Engineer: The target is a putative LuxR family transcriptional regulator from Cyanophyceae: MAQPGPAFPGPSPAFSPGVSAAGTPPVATPAEARVLGLVCRGHSNRDIATALVVSVRTVESHISSLLAKTGCRNRTQLLIWALSAE
The starting minibinder is: RVNLAAIAAKYARKGIRKVRREGLTEAQARELGKELYKELLADYKRRLAAEKDPDDRADDEKELRELKELRGIIIRLFANILIRVIRRMKAAQ

Analyst: All structures and binding changes here are computed predictions, not measurements.

Engineer: Binder E63, in helix 3, packs against target T76. How does E63→M affect binding?

Analyst: Predicted binding suffers badly, and no reliable pose emerges. A polar side chain may suit this spot better, but that is only an inference.

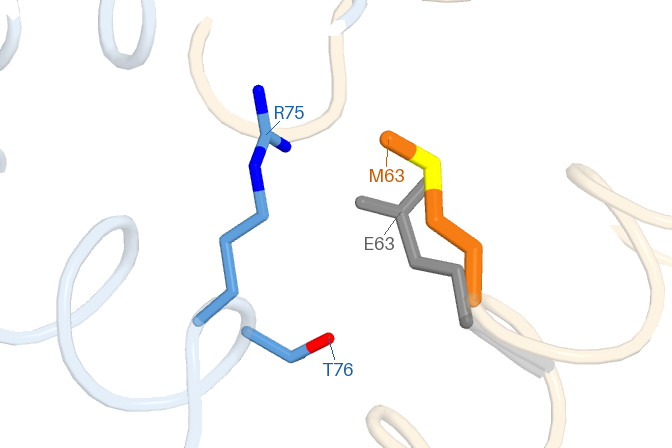
E63→M overlaid on the earlier pose near target R75 and T76, with the old side chain gray, the new one orange and target residues blue. Here and below, any dashes link polar atoms that lie close in one sampled model; a bond that most other predictions lack is treated as absent in the text.

Engineer: Binder L4, in helix 1, rests against target L79. Would L4→W leave binding unaffected?

Analyst: No, binding is expected to drop sharply. The binder's placement becomes uncertain, perhaps because tryptophan is too bulky for the space leucine fills.

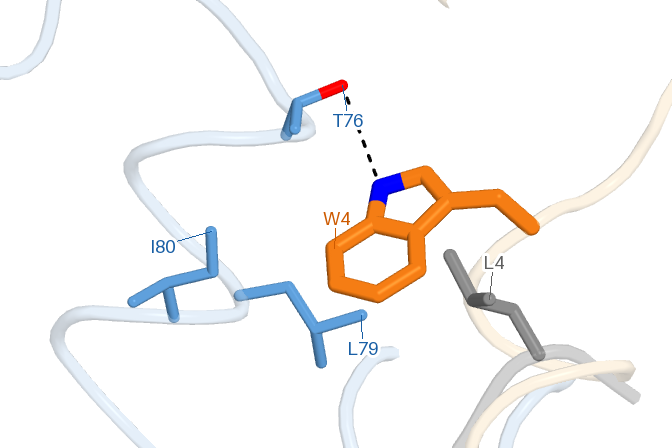
L4→W beside target T76, L79 and I80.

Engineer: Binder loop residue R1 touches target S44 and lies near the like charge of R75. Would R1→L lose grip?

Analyst: Yes, its modelled grip loosens greatly, with no dependable pose. Removing a possible charge repulsion is apparently not enough to help.

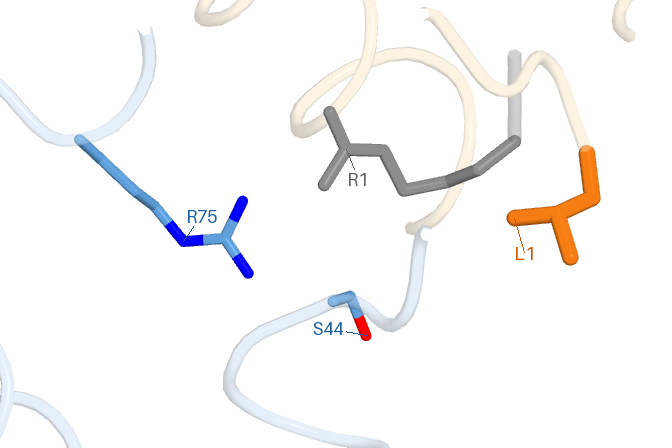
R1→L overlaid on the earlier pose near target S44 and R75.

Engineer: Binder L70, in helix 3, lies against target T76 and Q77. What does L70→F do?

Analyst: It is strongly unfavorable for predicted binding. No convincing arrangement emerges; the rigid ring may fit this surface less well than leucine.

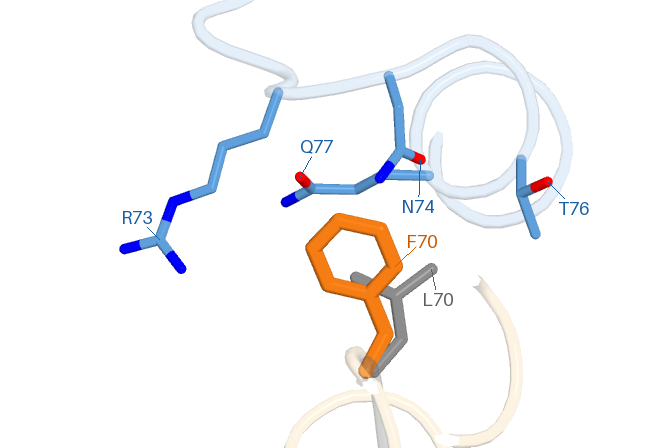
L70→F overlaid on the earlier pose near target R73, N74, T76 and Q77.

Engineer: Binder loop residue N3 grazes target R41 and G42. Binder E66, in helix 3, contacts target N74 and hydrogen-bonds to T76. Would N3→E with E66→N leave binding unchanged?

Analyst: No, computed binding falls steeply. The pose is unresolved, and this pair alone cannot show which mutation is responsible.

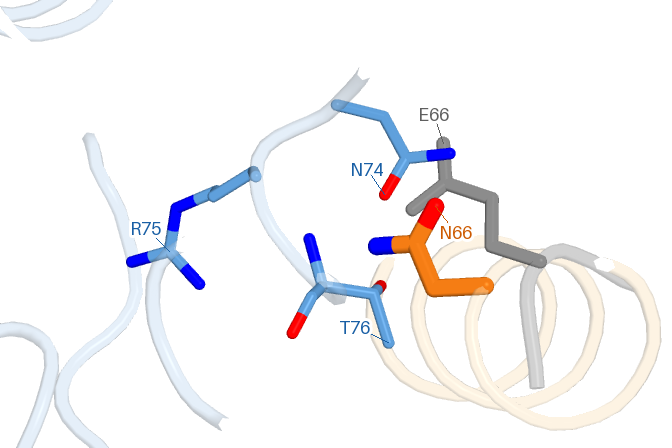
E66→N from the paired variant, overlaid on the earlier pose near target N74, R75 and T76.

Engineer: Back at binder R1, beside target S44 and R75, would R1→D loosen the hold?

Analyst: Yes, the predicted hold is far weaker. Aspartate could in principle attract R75, but no trustworthy pose supports that. Both it and leucine may lose something arginine supplies in the starting design.

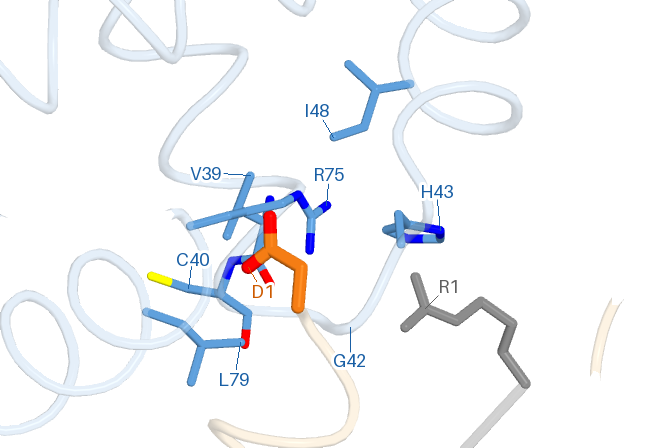
R1→D overlaid on the earlier pose near target G42, H43, R75 and L79.

Engineer: What is the effect of E66→N alone, where glutamate meets target N74 and T76?

Analyst: Predicted binding is about the same, so the working design keeps E66. The pose shifts, and asparagine packs against and hydrogen-bonds to both residues, apparently an adequate substitute. That points to N3→E, alone or in combination, as the trouble in the earlier pair.

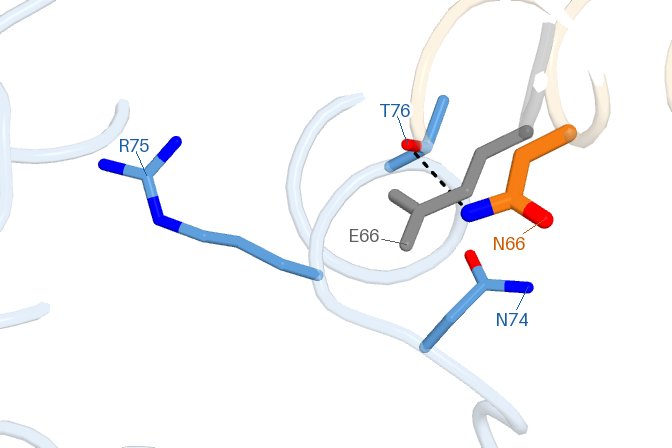
E66→N beside target N74, R75 and T76.

Engineer: Would L4→Y, at the contact with target L79, leave binding unaffected?

Analyst: No, modelled binding drops heavily, and the binder cannot be placed reliably. Tyrosine and tryptophan fare alike, suggesting that large rings crowd this position.

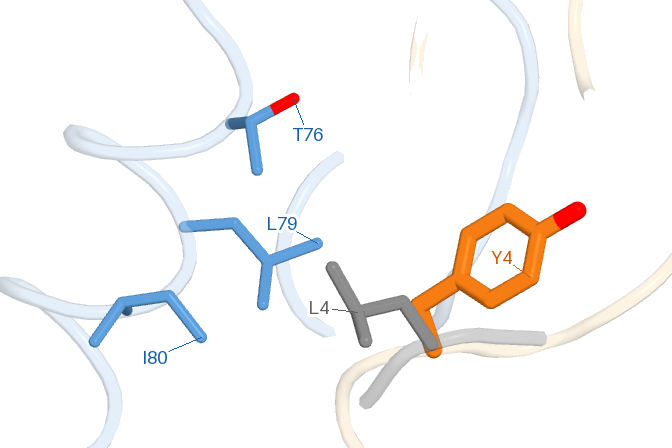
L4→Y overlaid on the earlier pose near target T76, L79 and I80.

Engineer: Binder N3 only brushes target R41 and G42. Would N3→Q lose grip?

Analyst: Yes, a much looser grip is predicted, with no clear pose. Such light contacts do not explain the loss, though glutamine and glutamate are both longer than asparagine, so length may matter.

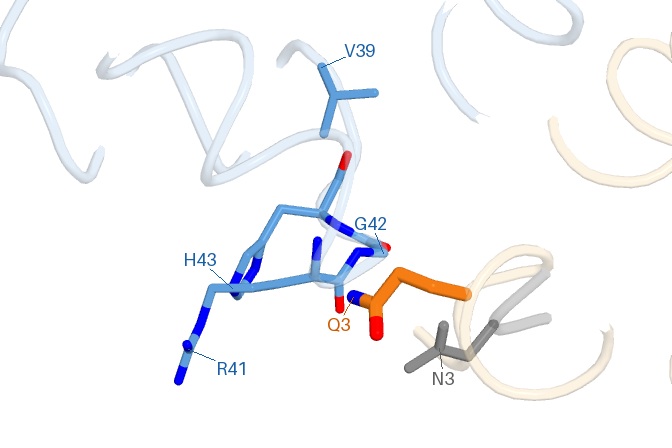
N3→Q overlaid on the earlier pose near target V39, R41, G42 and H43.

Engineer: Binder A9, in helix 1, has no consistent target contact. How does A9→R affect binding?

Analyst: Predicted binding improves greatly, and this becomes the working design. R9 hydrogen-bonds to the backbone of target C40 and forms a salt bridge with E86, while binder A5 now packs against target L79. Arginine's length and charge probably let it reach partners that alanine cannot, anchoring helix 1.

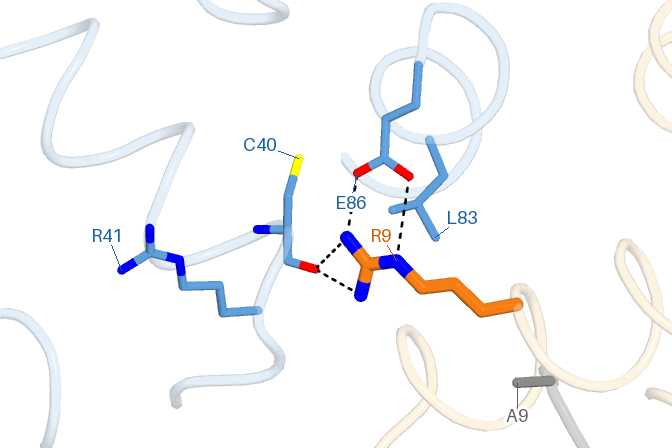
A9→R beside target C40, R41, L83 and E86.

Engineer: In this working design, neither R1 nor helix 3 residue D55 keeps steady contact with the target. Would R1→H with D55→L leave binding as it is?

Analyst: No, binding is expected to rise, and both mutations carry forward. H1 hydrogen-bonds to the backbone of target G42 and touches S44. L55 lies against target R46, which gains a salt bridge with binder D59. Histidine may secure the loop while leucine covers the hydrocarbon part of R46, but their contributions cannot be separated.

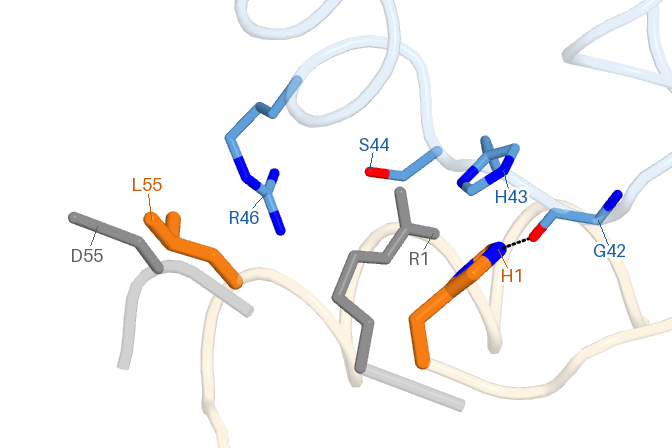
R1→H and D55→L with target G42, H43, S44 and R46.

Engineer: Binder D56, in helix 3, also forms a salt bridge with target R46. Would D56→I weaken the grip?

Analyst: Yes, the computed grip loosens, so D56 stays. Isoleucine finds no lasting contact. The binder also loses the H1 hydrogen bond to target G42, the D59 bridge to R46 and the E63 packing against T76. The aspartate's charge pairing seems to help position the wider interface.

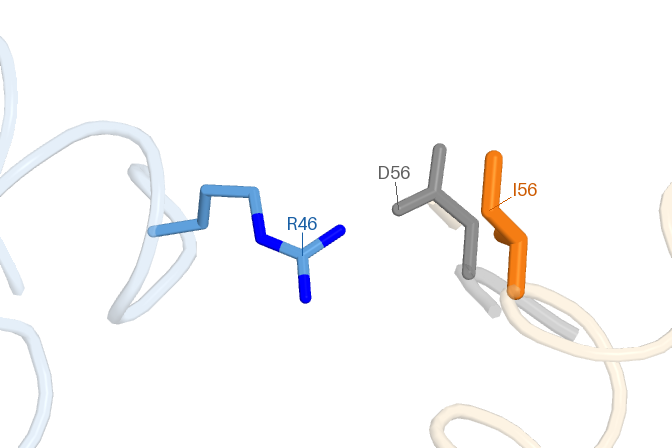
D56→I beside target R46.

Engineer: Binder A12, in helix 1, has no stable contact, and I73, in helix 3, skims target Q77. What do A12→R and I73→V do together?

Analyst: Predicted binding is essentially unaltered, and neither is kept. R12 hydrogen-bonds to the backbone of target L83 and forms a salt bridge with E86, while V73 has no regular contact. A gain and a loss may cancel, or R12 may add little because binder R9 already engages E86.

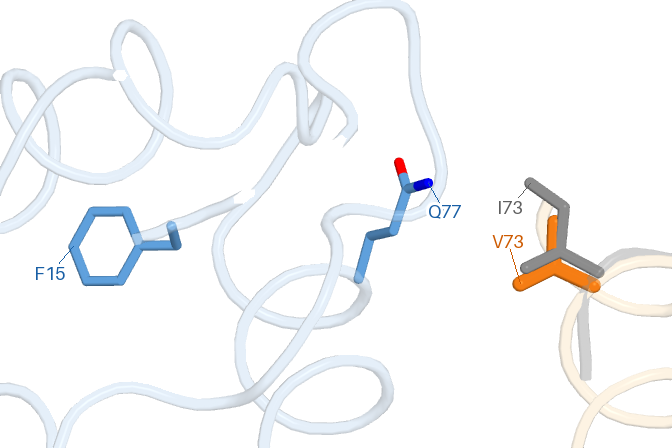
I73→V beside target F15 and Q77.

Engineer: Binder L77, in helix 3, packs against target I80 and S84. Is binding indifferent to L77→F?

Analyst: No, modelled binding rises, and F77 joins the working design. The ring keeps those contacts and reaches target L83. Binder I74 now meets target I80, although binder E63 loses its packing against T76. This largely hydrophobic patch appears to have room for a broader side chain.

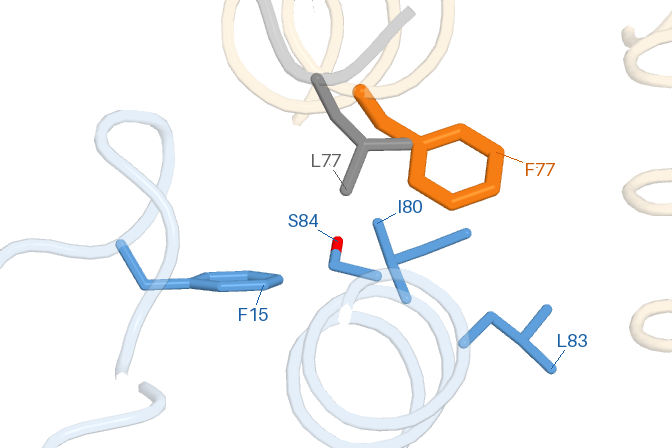
L77→F beside target F15, I80, L83 and S84.

Engineer: Binder D59, in helix 3, has that salt bridge with target R46. Would D59→M lose grip?

Analyst: No, the predicted grip stays about the same, and the working design retains D59. Methionine only grazes target S44 and R46. This bridge seems more dispensable than the one from binder D56.

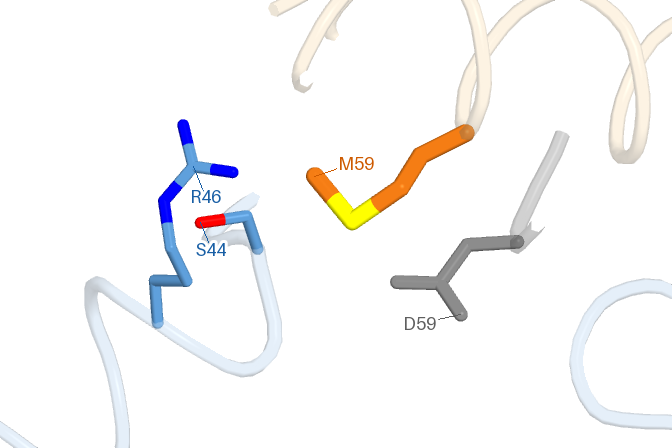
D59→M beside target S44 and R46.

Engineer: Binder R9 engages target C40 and E86, while binder E63 now just brushes target R75 and T76. What is the effect of R9→N with E63→H?

Analyst: Predicted binding suffers, so neither carries forward. N9 makes only slight contact with target L83, H63 stays as peripheral as glutamate, and binder D59 loses its bridge to target R46. Losing arginine's reach and charge is a plausible cause, given A9→R, but E63→H may contribute.

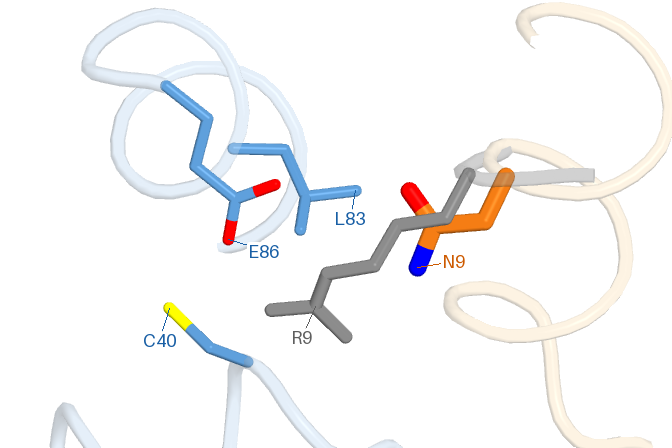
R9→N beside target C40, L83 and E86.

Engineer: Which design comes out best overall?

Analyst: The one carrying R1→H, A9→R, D55→L and L77→F, which has a confidently modelled interface and is predicted to bind far better than the start: HVNLAAIARKYARKGIRKVRREGLTEAQARELGKELYKELLADYKRRLAAEKDPLDRADDEKELRELKELRGIIIRFFANILIRVIRRMKAAQ

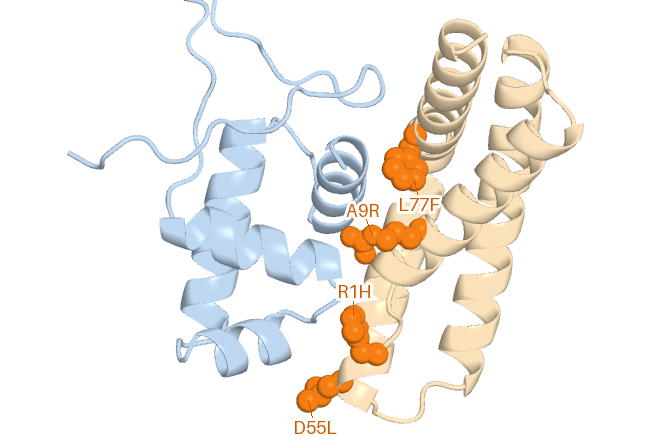
The whole final complex, with the target pale blue, the binder pale orange and side chains that differ from the start as orange spheres.

Engineer: What does this target want from a binder?

Analyst: The predictions favor hydrophobic packing along the target helix from T76 to S84, supplied by binder L4, A5, L67, L70, I73, I74 and F77. Size depends on position: an aromatic ring suits 77, while leucine is preferred over the rings tried at 4 and 70.

Around that core, they favor a long, positive side chain at binder position 9 to reach target C40 and E86, and an acidic one at 56 to pair with target R46. Histidine at 1 and leucine at 55 are favored as a pair. Position 66 accepts glutamate or asparagine, both hydrogen-bonding to target T76, and 59 tolerates methionine.

They argue against isoleucine at 56 and, at least in the starting design, against leucine or aspartate at 1, a longer side chain at 3 and methionine at 63.